Interviewer: How does a binder grip a surface where leucine and valine lie among acidic and amide side chains? That is the problem at this largely helical site on an archaeal DUF4258 domain-containing protein.

The target is: MLIDKIKEQILLNNYIITFHAHRRMDERGISTEDLVNLILDGSIIEDYPDSRPCPSALIAGRAGWRYCHAVVALCENHLRIITVYWPEDGEWKDNMTRRMN

The starting nanobody, numbered sequentially along its chain, is: QVQLQESGGGLVQAGGSLRLSCAASGSTFSDYGVGWYRQAPGKEREFVAAISQYDYTYYRDSVKGRFTISRDNAKNTVYLQMNSLKPEDTAVYYCAAGRILRYGNRRYWGQGTQVTVSS

A model of the two together, with the target as the first chain:
């Protein structure tokens, strides 16, 4: 249910990319089209229902040929793209499972 | 700024097909994400399908495989092809469009077109 709402909002351009996320995308060569595709391909791998100001989730999906993570907040009337990054093998198993430390 | 006009609704027997159109005026549609929503009497408006400006699509599960959303930028129009229609598809269908603006997002709605699927 939550992922369906996120995908709906991304396709209707009802999102804001934060300054931090935009900088990370520029540094990594991730276009807005890549971000859209990452989210549409993606699935929620962690939920943060108590995050502020809005509930958020970690989405894993492909941005072109690379597996990528995005943190997305689902606010009442829009999405916020909080950050985008390449998962590191030391922290993630198969890009999907946070390793225990 | 953009005005949306739906057409193509009507009465059809179960198993039949309809094609809805959402034509835009006042601005080009090519920079917009466009979605179809529906609302049956006494129910909340629900998402049906969307197509982004990049032609990526997404469908609610209950229509996947039966409905196809498409975009014709030359005609400034988005279509919803509805096949294998069921009585539960009966609703007013609304077109919505959104575009990222420098100072925020704006979503525009059409007035709706009635689809009635009889047994």

Designer: It has to cover the greasy groups while leaving the polar ones a hydrogen-bond partner or access to water. Every structure and outcome here comes from a prediction model rather than a measurement. Each design makes one swap in the parent, the best binder sequence so far.

Interviewer: What does I100->L do?

Designer: I100, in the binder's CDR3, rests against target N13 and Y15. The swap is predicted to boost binding, so this design becomes the parent. Leucine keeps the same partners, while binder R107 replaces Y37 against target L12. Moving the side chain's branch point may ease the fit, though the contacts don't settle it.

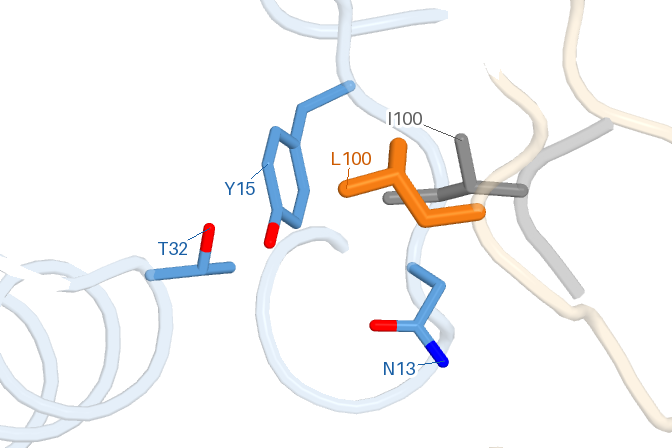
I100->L, with the old side chain gray, the new one orange, and target N13, Y15 and T32 blue. Only one of the repeated predictions is pictured each time, with dashes for its possible hydrogen bonds; the text goes by what most predictions agree on, which may be fewer bonds.

Interviewer: And G33->Y, in CDR1?

Designer: G33 only grazes target L11, L12 and N13. With tyrosine, predicted affinity falls sharply, and the model cannot place the binder with confidence. There is probably no room for a ring where glycine has just a hydrogen.

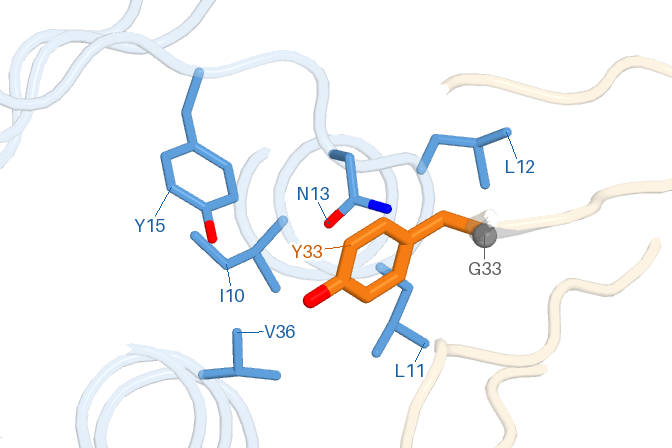
G33->Y laid onto the parent's pose, near target L11, L12, N13 and Y15.

Interviewer: What about Y54->F?

Designer: Y54, in CDR2, lies against E33 and V36 on a target helix. Predicted binding is essentially unchanged, and the parent stays. Phenylalanine keeps those contacts and adds target T32, while binder Y58 reaches target L40. The hydroxyl seems dispensable.

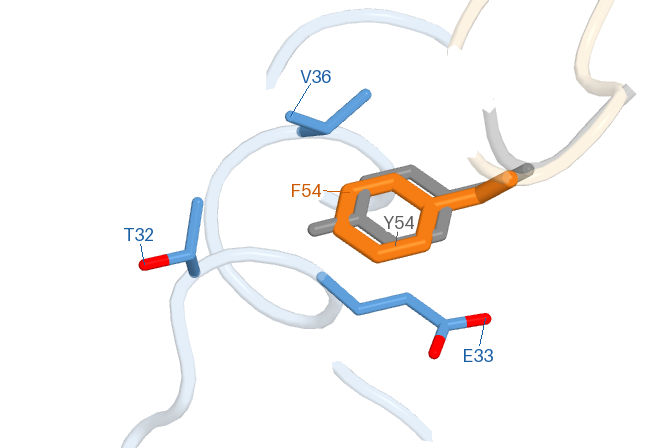
Y54->F beside target T32, E33 and V36.

Interviewer: How does S52->I fare?

Designer: S52, also in CDR2, touches target L11. This design is far less likely to bind, by the model, and has no reliable pose. A hydrophobic group might seem to suit a leucine neighbor, but branched isoleucine may be too bulky here.

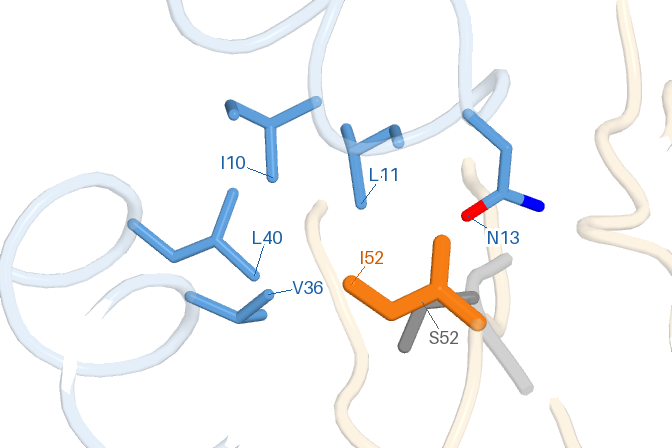
S52->I near target L11, N13, V36 and L40.

Interviewer: What happens with G33->S?

Designer: The glycine sits at the fringe of target L11, L12 and N13. Serine is expected to make a much weaker binder, and its placement is uncertain. Even a small side chain may crowd this spot, or the loop may need backbone angles that glycine adopts most easily.

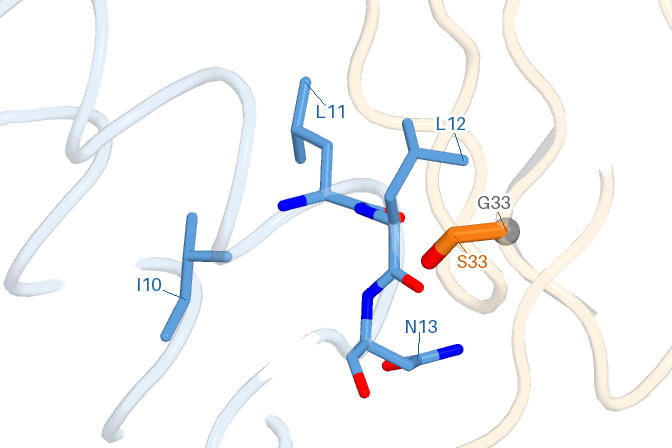
G33->S laid onto the parent's pose, with target I10, L11, L12 and N13.

Interviewer: And Y54->H?

Designer: The tyrosine covers target E33 and V36. With histidine, the modelled interface deteriorates. H54 makes no lasting contact, although binder Y56 gains a hydrogen bond to target N37. A smaller, more polar ring probably covers this helix face less well.

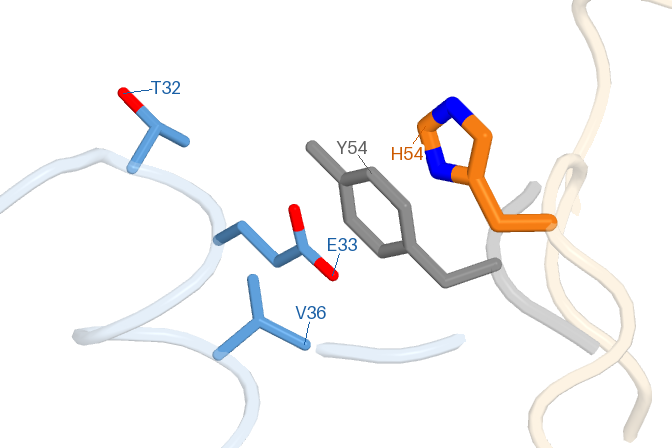
Y54->H with target T32, E33 and V36.

Interviewer: What does Q53->A change?

Designer: Q53, in CDR2, hydrogen-bonds to N13 in a target loop. The swap is predicted to diminish binding greatly, and no dependable arrangement emerges. Alanine's methyl cannot replace an amide as a partner for asparagine, which plausibly explains the loss.

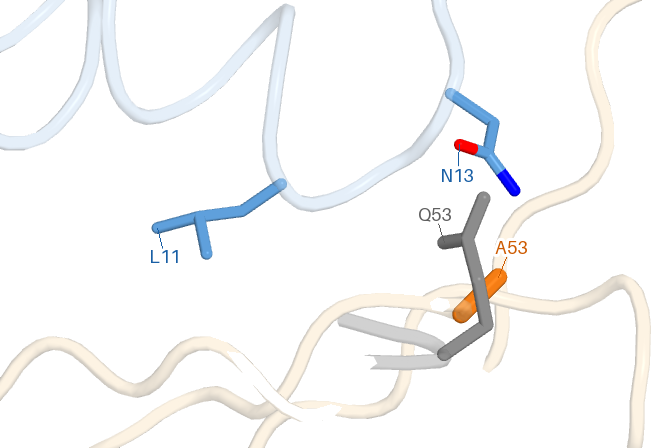
Q53->A beside target L11 and N13.

Interviewer: What about R107->G, in CDR3?

Designer: R107 hydrogen-bonds to target Q9 and leans on L12. Predicted affinity holds about level, so the parent is kept. Glycine has no steady contact, but binder Y37 returns to target L12, perhaps making up part of the difference.

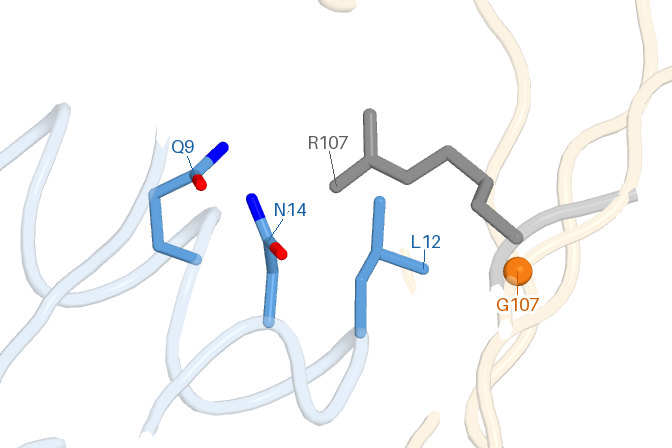
R107->G near target Q9, L12 and N14.

Interviewer: And R107->T?

Designer: This replaces the same arginine against target Q9 and L12. The design is about as likely to bind as the parent, by the model, and is not carried forward. Threonine doesn't engage the target consistently, and binder Y37 again covers target L12. The arginine's contacts appear optional.

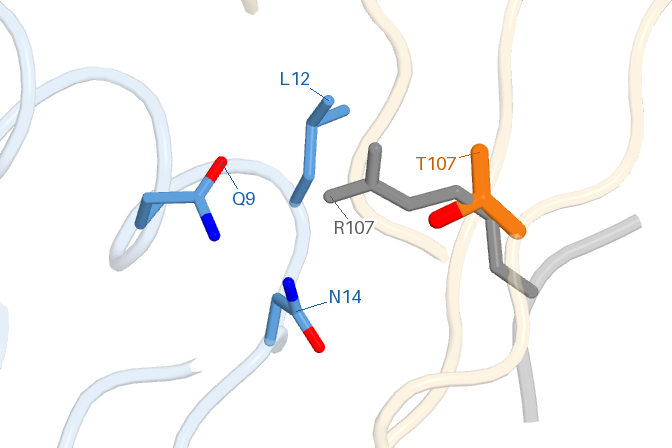
R107->T near target Q9, L12 and N14.

Interviewer: What comes of G33->H?

Designer: The parent's glycine just brushes target L11, L12 and N13. Predicted affinity falls steeply with histidine, and the model finds no convincing pose. Tyrosine, serine and histidine differ widely in size yet fare alike, which suggests that having a side chain at all is the trouble. A residue can matter greatly while making almost no contact.

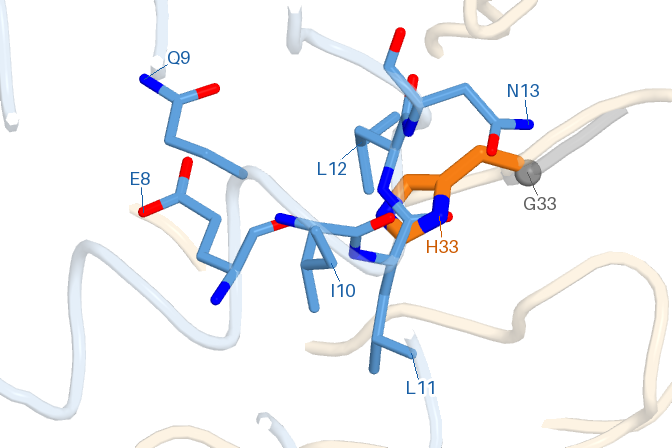
G33->H laid onto the parent's pose, near target E8, L11, L12 and N13.

Interviewer: How does Y54->W compare?

Designer: The parent still has tyrosine against target E33 and V36. Tryptophan is expected to give a stronger binder, and it joins L100 in the new parent. W54 spans target T32, E33 and V36 and hydrogen-bonds to E33, while binder S52 loses contact with target L11. Phenylalanine also reaches T32 without a gain, so the broader ring or its NH donor is the likelier cause.

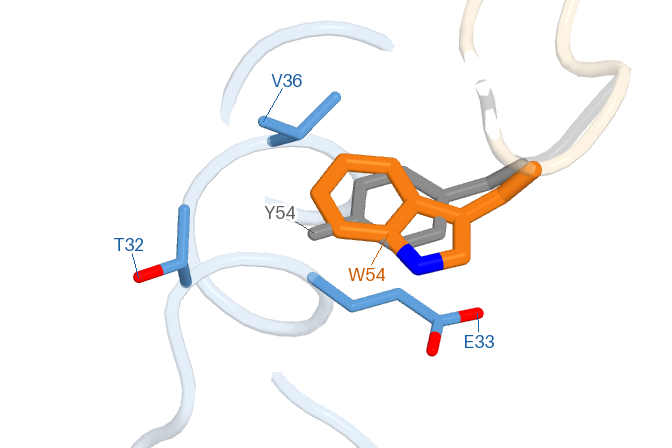
Y54->W beside target T32, E33 and V36.

Interviewer: What about A97->S?

Designer: A97, at the start of CDR3, makes only glancing contact with target L12. The serine design is much less likely to bind, by the model, and its position on the target is uncertain. The swap adds only a hydroxyl, but burying one near a leucine without a hydrogen-bond partner can be costly. It might also disturb the base of the loop; so faint a contact cannot decide between these ideas.

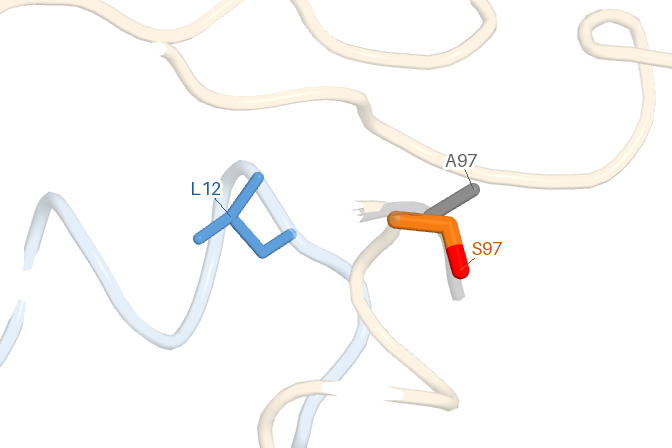
A97->S near target L12.

Interviewer: And R99->L?

Designer: R99, also in CDR3, scarcely reaches target N13. Predicted affinity rises, and L99 is carried forward with W54 and L100. Leucine hardly meets N13 either, and the contact changes lie further along the loop. Binder R102 now rests on target H22, hydrogen-bonds to it through its own backbone, and forms a salt bridge with target D26. Meanwhile, binder N105 loses its bond to the backbone of target N13, and binder R107 lets go of target Q9 and L12. The benefit is probably indirect, with the loop settling so that its positive R102 can reach the acidic aspartate.

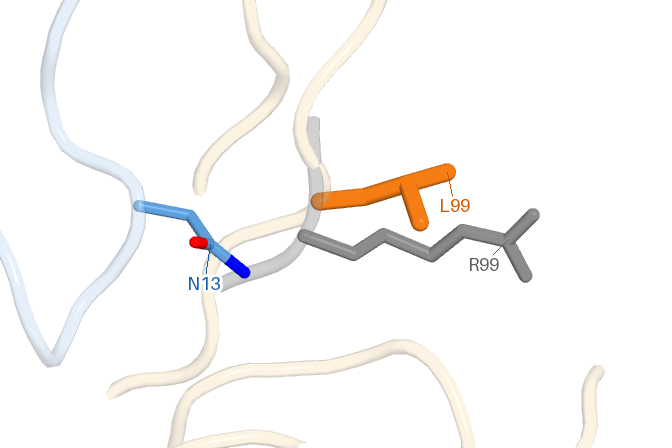
R99->L near target N13.

Interviewer: What does W54->K do?

Designer: W54 covers target T32, E33 and V36 and donates a hydrogen bond to E33. The modelled interface deteriorates badly. Lysine only skims E33, and binder Y56 no longer lies against that glutamate either. Binder S52 regains target L11 and binder N105 rebinds the backbone of target N13, but these evidently don't compensate. Opposite charges might look like a good match, yet a flexible, well-hydrated lysine probably cannot replace a broad ring across this helix.

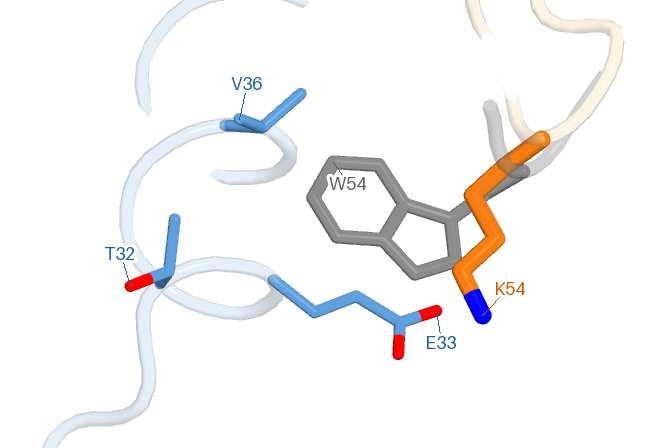
W54->K with target T32, E33 and V36.

Interviewer: How about Y32->F?

Designer: Y32, in the binder's CDR1, has just a marginal contact with target N13. Removing its hydroxyl is predicted to diminish binding severely. Phenylalanine is equally peripheral, but binder R102 loses its salt bridge to target D26, while binder N105 gains a hydrogen bond to target N14. The hydroxyl may help hold the binder's loops in shape, though the contacts at position 32 don't explain so large a drop.

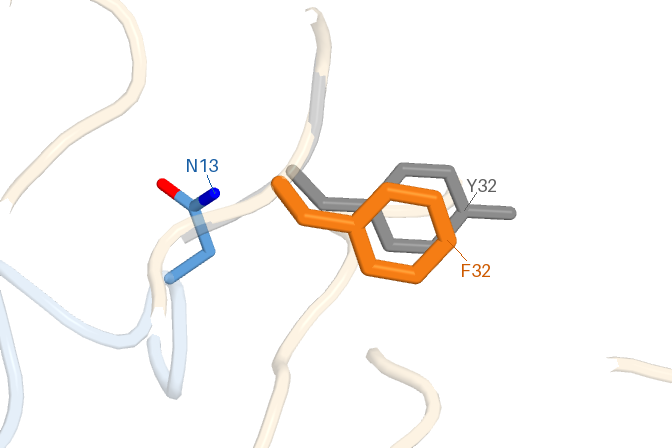
Y32->F near target N13.

Interviewer: And Y56->L?

Designer: Y56, in CDR2, lies along target E33, V36, N37 and L40, with hydrogen bonds to E33 and N37. Predicted affinity hardly moves, so the parent keeps its tyrosine. Leucine touches only L40, which binder Y58 now reaches too, and binder W54 loses its hydrogen bond to target E33. Those polar bonds may add little net benefit, since water can satisfy the same groups. That also hints that tryptophan's breadth matters more than its NH at position 54.

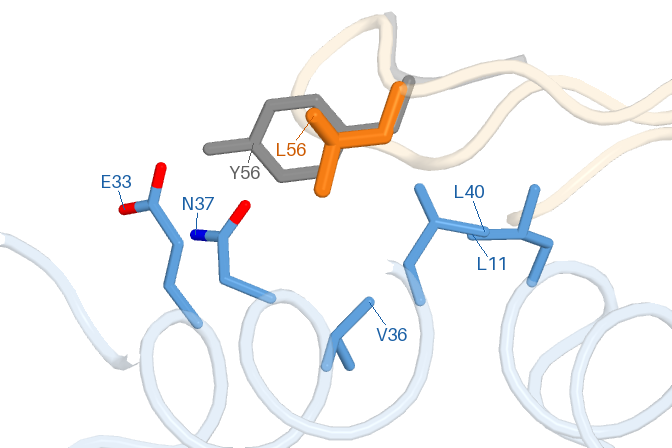
Y56->L with target L11, E33, V36, N37 and L40.

Interviewer: Which design ranks best overall?

Designer: The one combining I100->L, Y54->W and R99->L. It is expected to be a far stronger binder than the start, and the model is confident of its interface.

Its sequence is: QVQLQESGGGLVQAGGSLRLSCAASGSTFSDYGVGWYRQAPGKEREFVAAISQWDYTYYRDSVKGRFTISRDNAKNTVYLQMNSLKPEDTAVYYCAAGLLLRYGNRRYWGQGTQVTVSS

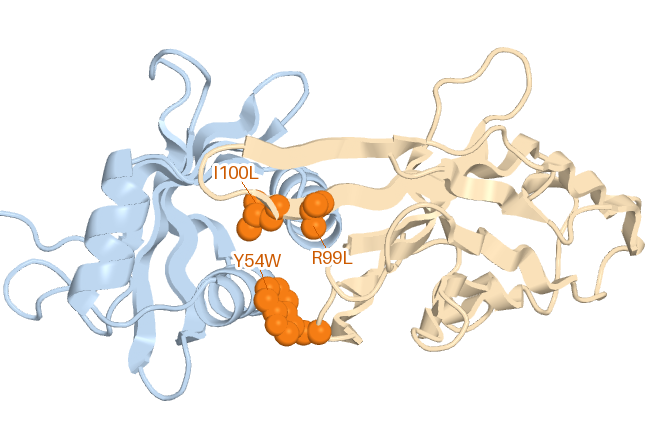
The whole final complex, with the target pale blue, the binder pale orange, and binder W54, L99 and L100 as orange spheres.

Interviewer: So what does this target want from a binder?

Designer: The predictions favor a broad aromatic ring at binder position 54, across target T32, E33 and V36. Tryptophan leads, tyrosine and phenylalanine follow, histidine is poorer, and lysine is very costly. Around target N13 and Y15, they favor glutamine at binder 53 as a hydrogen-bond partner and leucine at 100 for packing. Leucine is also preferred to arginine at 99, possibly because it lets binder R102 reach target H22 and D26.

The modelled interface also has binder Y37 and F47 on target E8, binder Y58 on target D4 and K7, and binder Y103 on target F19 and H22, though no swap tests their worth. Binder position 56 accepts leucine, and 107 accepts glycine or threonine, despite the contacts lost.

The predictions argue against adding a side chain at binder G33, bulk at S52 or a hydroxyl at A97, and against removing the amide of Q53 or the hydroxyl of Y32. They favor keeping the small residues facing target L11, L12 and N13 as they are, however little those seem to touch.